Side-chain substitutions in a nanobody directed at a yeast protein domain

The starting design is a 113-residue nanobody that sits with all three CDR loops against a ribosomal protein/NADH dehydrogenase domain-containing protein from Saccharomycetales. Its structures, like every change in binding described here, come from computation and have not been measured. Residues are numbered sequentially along each chain, not by an antibody convention.

Target: MSKFVIPTALKELRFHLSQTGEASIPVRNFLTKNYPSLKTQSNYKLPILIRESYGIPPTLTARFERGEEVKTSLEGLDEAGVEKALNELLKR

Starting design: EVQLVESGGGVVQPGGSLRLSCVASRITFGLDFMAWYRQTPGNQRDWLATIDYFGTADYADSVKGRFTVSRDNAKNTVYLQMNSLRPEDTALYYCRDLDLDYWGQGTLVTVSS

Predicted structure:
Amino acid sequence: MSKFVIPTALKELRFHLSQTGEASIPVRNFLTKNYPSLKTQSNYKLPILIRESYGIPPTLTARFERGEEVKTSLEGLDEAGVEKALNELLKR
Amino acid sequence: EVQLVESGGGVVQPGGSLRLSCVASRITFGLDFMAWYRQTPGNQRDWLATIDYFGTADYADSVKGRFTVSRDNAKNTVYLQMNSLRPEDTALYYCRDLDLDYWGQGTLVTVSS
């Protein structure tokens, strides 16, 4: 069973992290492990963009068809929490 | 817009090595999901390797063990190290940004016996 179910309405994922901040470590670890699955399960058609800046808190933005965007904080989440937050965005 | 430029191609004897580079310009942030392809005349472009932002790579069976993809995110550059080259590796080599669907213009590798 697929770890992620990527809706056709989803057009882009963007992760904003800090390069060295502790709050971004679980997000970076989650992405290191799961980026390949996200690409394969979207048939390599979903852009998954990583944007690093100094000192920013981790956030996830999903862009859907017609330009609708949903943003959620990943701050304070462990790897399992990051996965849950992503899957909640995917279910929209 | 992103512009991809490949370099490092040339003529090499069988068993030799080459290192290709793919440099991206006109981006505010680093490269994300990148790939190398090659093409011989009259054929479709063949996928060779991918590398994600975090350095995790995957390879086509035909090049596994001989080719290594790597990246330097600070330089917006992806590399393809090609070892144990064979005449059948002769091709035009392309890099591609798989998320934004940009291609470079290619660099020619010739392996002659």

The binder spans a helical face of the target and a neighboring strand. On the helical side, binder Phe33, Asp52 and Phe54 provide packing, while Asp99 hydrogen-bonds to target Tyr35 and forms a salt bridge with target Lys39. Along the strand, binder Phe29 and Asp32 meet target Arg51, and binder Tyr53 reaches target Glu52.

The first variant is Gly30→Phe + Asp32→Glu + Phe33→Trp + Asp52→Asn. Originally, Gly30 grazes target Arg51, Asp32 engages target Leu49, Ile50 and Arg51, Phe33 rests on target Tyr35, Lys39 and Tyr44, and Asp52 touches target Tyr35. The combination is predicted to impair binding severely, and no reliable placement emerges. Three enlarged CDR1 side chains may crowd the interface, but no single substitution can be blamed.

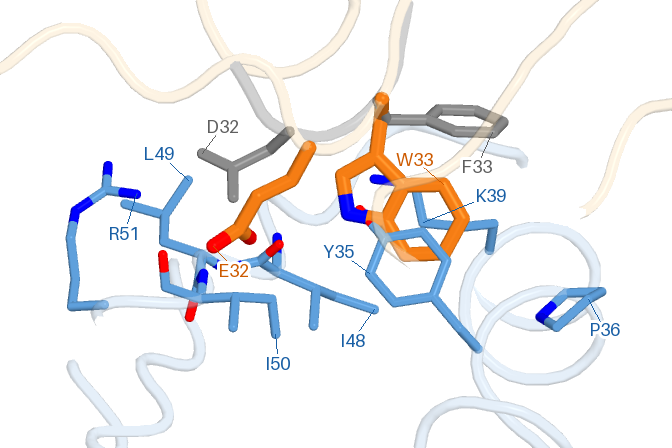
Phe33→Trp and Asp32→Glu are laid onto the earlier pose near target Tyr35, Lys39 and Ile48 to Arg51, with old side chains gray, new ones orange and target residues blue. Throughout, dashed lines are the polar contacts of just the one model drawn; the description keeps to bonds found in a majority of the models.

Gly30→Asn, again made in the starting design, adds a side chain where glycine only brushes target Arg51. The modelled interaction gets stronger, and this variant becomes the current lead. Asn30 packs against Arg51 and hydrogen-bonds to the target backbone at Ile50, although binder Asp99 loses touch with target Leu49. A small amide seems well suited to the exposed polar groups of a strand.

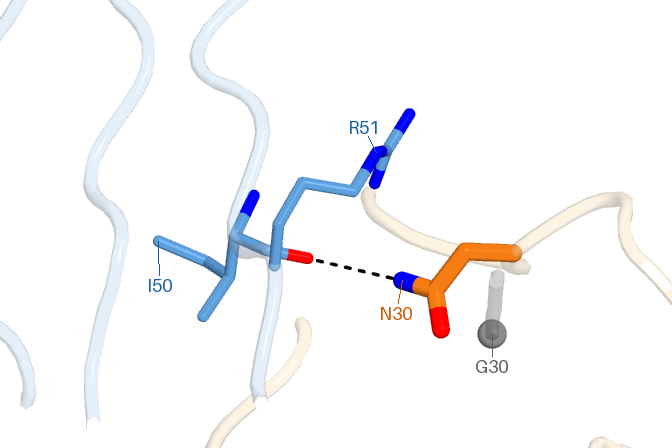
Gly30→Asn is shown beside target Ile50 and Arg51.

Phe33→Leu replaces the CDR1 ring lying against target Tyr35, Lys39 and Tyr44. Predicted binding falls sharply, and the complex has no dependable pose. Leucine is also hydrophobic, so the likely deficit is the broad, flat face that an aromatic ring offers to tyrosines and a lysine chain.

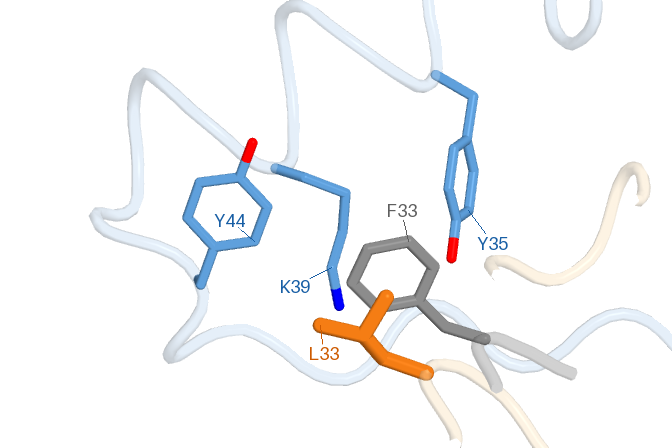
Phe33→Leu is shown with target Tyr35, Lys39 and Tyr44.

Asp52→Glu lengthens the CDR2 side chain that touches target Tyr35. The modelled interaction gets much weaker, and the binder's position becomes uncertain. Since the charge is unchanged, the extra methylene is the probable difficulty, perhaps because space is tight.

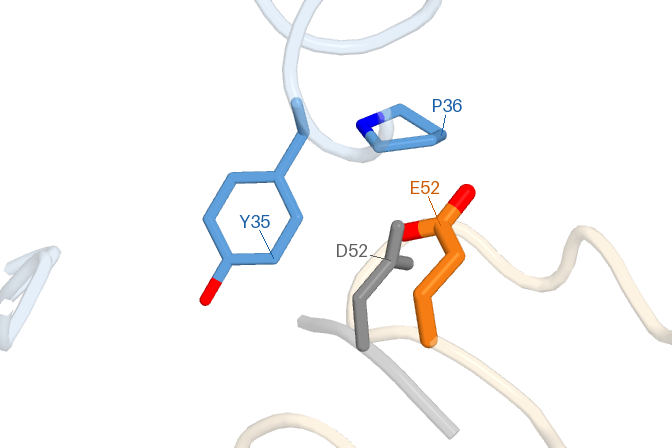
Binder Asp52→Glu appears near target Tyr35 and Pro36.

The next variant is Thr28→Glu + Phe29→Tyr + Phe33→Tyr + Leu98→Asp. Of these binder residues, only Phe33 makes steady contact in the current lead, with target Tyr35, Lys39 and Tyr44. The set is predicted to improve binding, and all four substitutions are carried forward. Tyr33 keeps the same partners, and the other three remain without persistent contacts. The contacts therefore do not explain the gain, which belongs to the set as a whole.

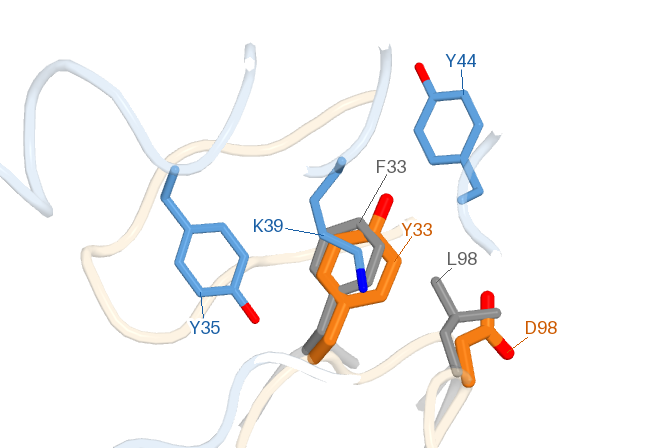
Phe33→Tyr and Leu98→Asp are shown with target Tyr35, Lys39 and Tyr44.

Asp52→Asn, now on its own, exchanges the carboxylate against target Tyr35 for an amide. Predicted binding improves, giving a new lead. Asn52 still packs on Tyr35, and the likely advantage is that a neutral group of the same size costs less to shield from water. This substitution was also in the first variant, which shows how a combination can conceal a useful change.

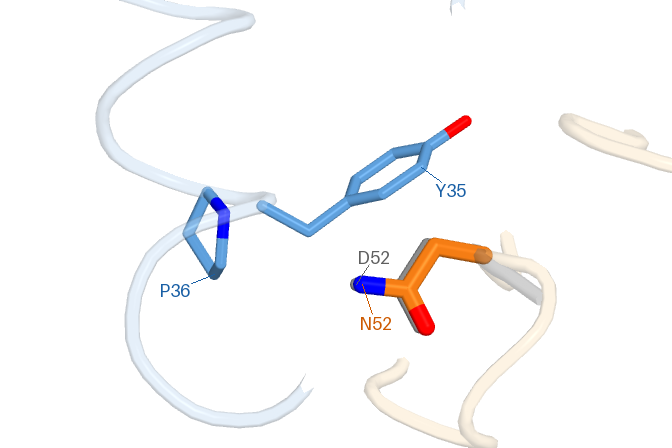
Binder Asp52→Asn is drawn beside target Tyr35 and Pro36.

In CDR3, Leu100→Phe alters a residue that rests on target Pro47. The modelled interaction strengthens, and Phe100 joins the current lead. The ring covers target Leu49 as well as Pro47, and binder Tyr33 settles against target Tyr44. Wider nonpolar coverage apparently outweighs the loss of a hydrogen bond from binder Asp99 to the backbone of target Ile48.

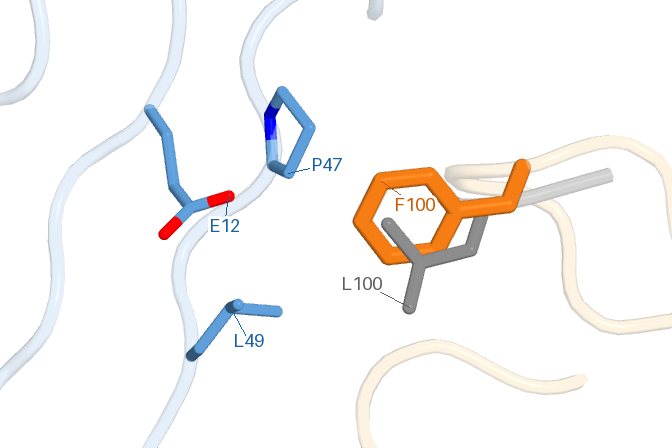
Leu100→Phe is shown with target Glu12, Pro47 and Leu49.

Asp32→Ser + Tyr33→Leu + Asn52→Arg + Tyr53→Leu changes CDR1 and CDR2 together. In the lead, Asp32 holds target Leu49, Ile50 and Arg51, Tyr33 and Asn52 share target Tyr35, and Tyr53 meets target Ile50 and Glu52. This variant is predicted to impair binding greatly and yields no convincing complex. It removes a salt bridge and two rings at once, so the causes cannot be separated, though leucine at position 33 was already damaging alone.

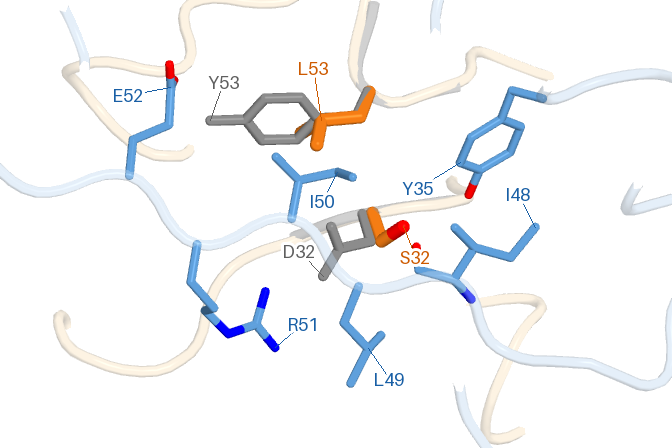
Asp32→Ser and Tyr53→Leu are laid onto the earlier pose beside target Tyr35 and Ile48 to Glu52.

Phe100→Gln puts a polar side chain in place of the ring covering target Pro47 and Leu49. The modelled interaction gets weaker, so Phe100 stays. Glutamine only skims those residues, and binder Tyr33 loses its packing on target Tyr44. The comparison of leucine, phenylalanine and glutamine suggests that this patch rewards hydrophobic surface.

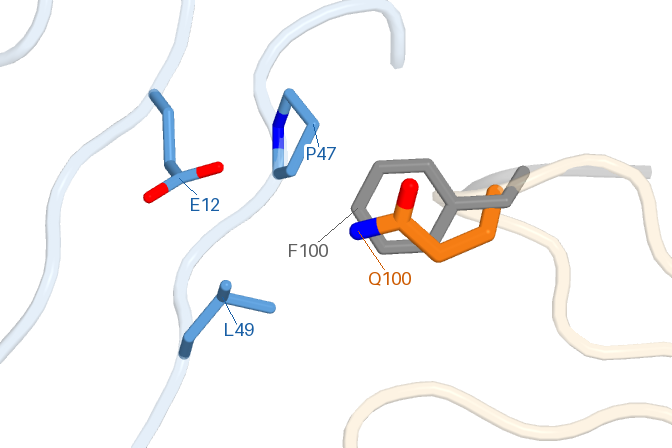
Phe100→Gln appears with target Glu12, Pro47 and Leu49.

Tyr53→Lys replaces a residue that packs against target Ile50 and Glu52 and hydrogen-bonds to the latter. A large loss of predicted binding follows, with no trustworthy pose. Lysine could in principle pair with the glutamate, but a flexible charged chain is probably a poor substitute for a ring lying over isoleucine.

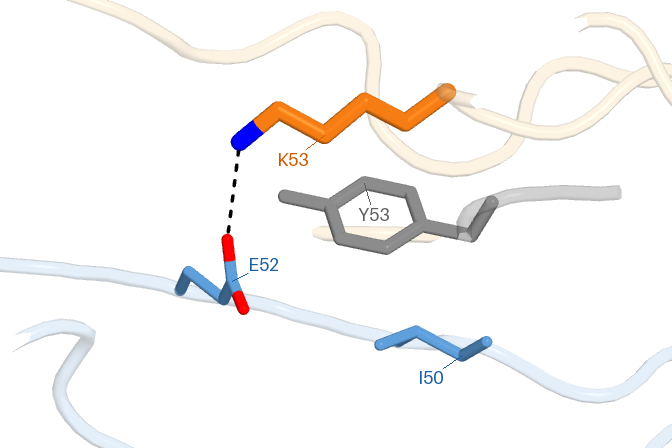
Tyr53→Lys is shown near target Ile50 and Glu52.

Asp32→Ala trims the binder residue that touches target Leu49, hydrogen-bonds to the Ile50 backbone and forms a salt bridge with Arg51. The modelled interaction becomes far weaker, and the binder finds no settled position. A methyl group cannot replace a carboxylate, so the aspartate likely anchors CDR1 to the strand.

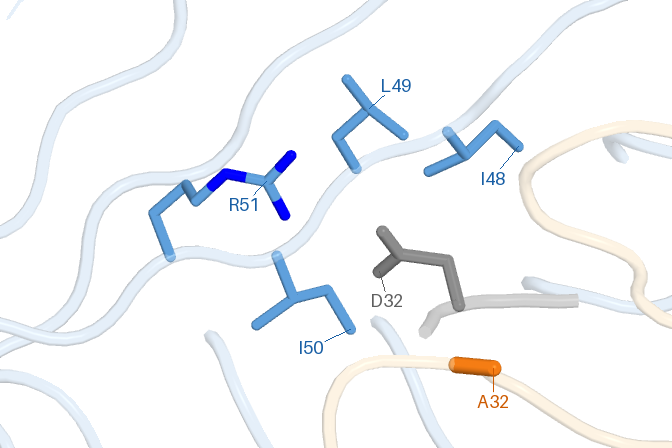
Asp32→Ala is drawn with target Ile48, Leu49, Ile50 and Arg51.

Phe54→Tyr adds a hydroxyl to the binder ring nestled among target Arg28, Leu31, Thr32, Tyr35 and Ile50. This is predicted to impair binding markedly. Tyr54 retains Leu31, Thr32 and Ile50 but loses Arg28 and Tyr35. The site appears to be a snug, largely nonpolar pocket that accommodates the hydroxyl poorly.

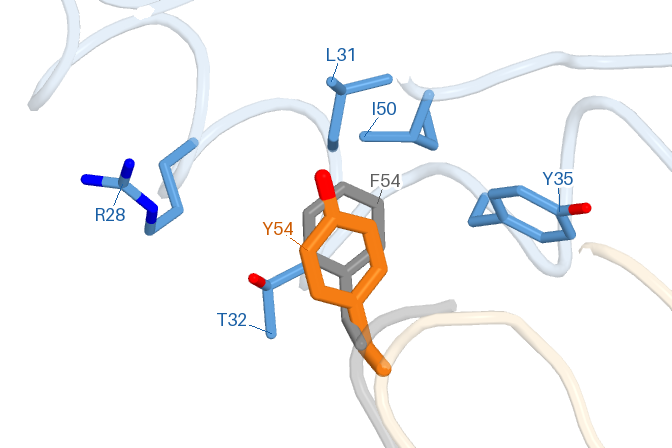
Phe54→Tyr is shown among target Arg28, Leu31, Thr32, Tyr35 and Ile50.

Tyr33→Phe restores the binder's original ring against target Tyr35, Lys39 and Tyr44. Predicted binding is essentially unchanged, and the lead keeps Tyr33. The contacts are the same, which suggests that the ring matters here and the hydroxyl is optional. The earlier gain from four substitutions thus probably owed little to this one.

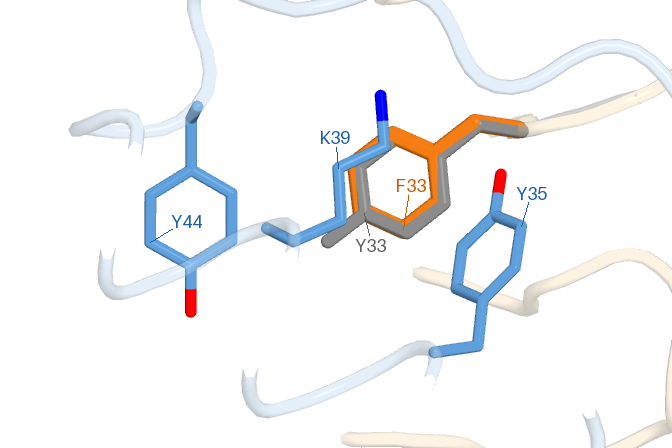
Tyr33→Phe appears beside target Tyr35, Lys39 and Tyr44.

Asn52→Leu makes the binder residue against target Tyr35 nonpolar. The modelled interaction weakens greatly, even though Leu52 keeps Tyr35 and also reaches target Pro36. Added contact is evidently not enough. Taken with the aspartate and glutamate results, this points to a need for a short polar side chain.

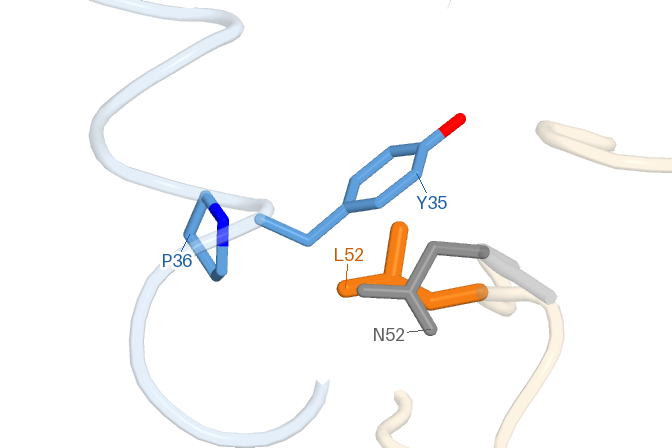
Binder Asn52→Leu is shown with target Tyr35 and Pro36.

Tyr53→Arg places a guanidinium group where tyrosine meets target Ile50 and Glu52. The substitution is predicted to impair binding heavily, leaving the pose unresolved. As with lysine, a positive charge near the glutamate does not seem to compensate for the ring and its hydrogen bond.

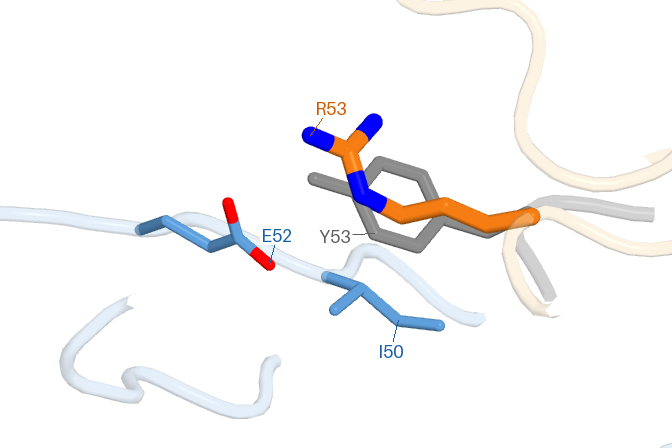
Tyr53→Arg is drawn near target Ile50 and Glu52.

Phe54→His changes the ring in contact with target Arg28, Leu31, Thr32, Tyr35 and Ile50. Predicted binding drops steeply, and no credible arrangement is found. Histidine is smaller than phenylalanine and tyrosine is larger, but both are more polar, so aromatic character alone appears insufficient in this pocket.

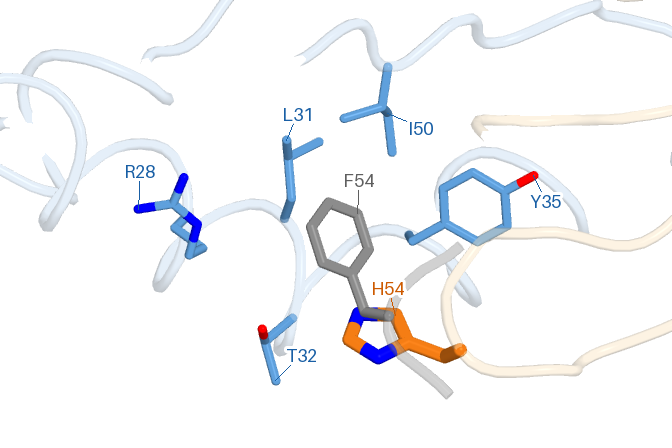
Phe54→His is shown among target Arg28, Leu31, Thr32, Tyr35 and Ile50.

The best design overall carries Thr28→Glu + Phe29→Tyr + Gly30→Asn + Phe33→Tyr + Asp52→Asn + Leu98→Asp + Leu100→Phe. It is predicted to bind far better than the starting design, and its interface is modelled with confidence.

Final design: EVQLVESGGGVVQPGGSLRLSCVASRIEYNLDYMAWYRQTPGNQRDWLATINYFGTADYADSVKGRFTVSRDNAKNTVYLQMNSLRPEDTALYYCRDDDFDYWGQGTLVTVSS

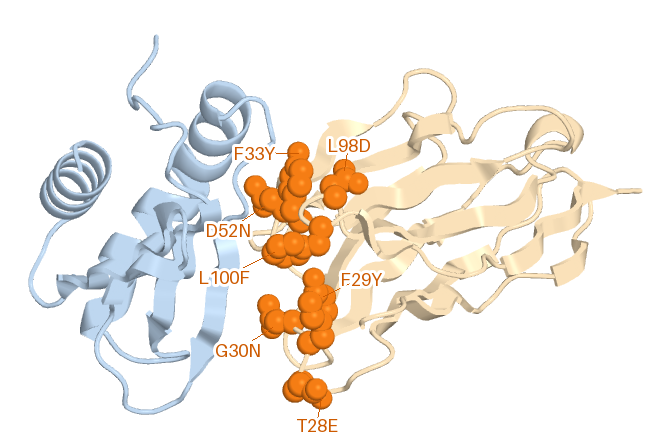
The whole final complex shows the target in pale blue and the binder in pale orange, with side chains that differ from the start as orange spheres.

Against this target, the predictions favor aromatic packing combined with short polar side chains. Binder position 54 calls for phenylalanine in the pocket around target Leu31 and Ile50, position 33 for phenylalanine or tyrosine against target Tyr35, Lys39 and Tyr44, and position 100 for phenylalanine over target Pro47 and Leu49. Along the target strand, binder Asn30 and Asp32 bond to the Ile50 backbone, Asp32 pairs with Arg51, and Tyr53 bonds to Glu52. Asparagine is preferred at binder position 52, beside target Tyr35. Binder Asp99 keeps its salt bridge with target Lys39, although it was never varied. The predictions argue against removing the carboxylate at binder position 32 or the ring at 33, and against glutamate or leucine at 52, a positive charge at 53, a more polar ring at 54 and glutamine at 100.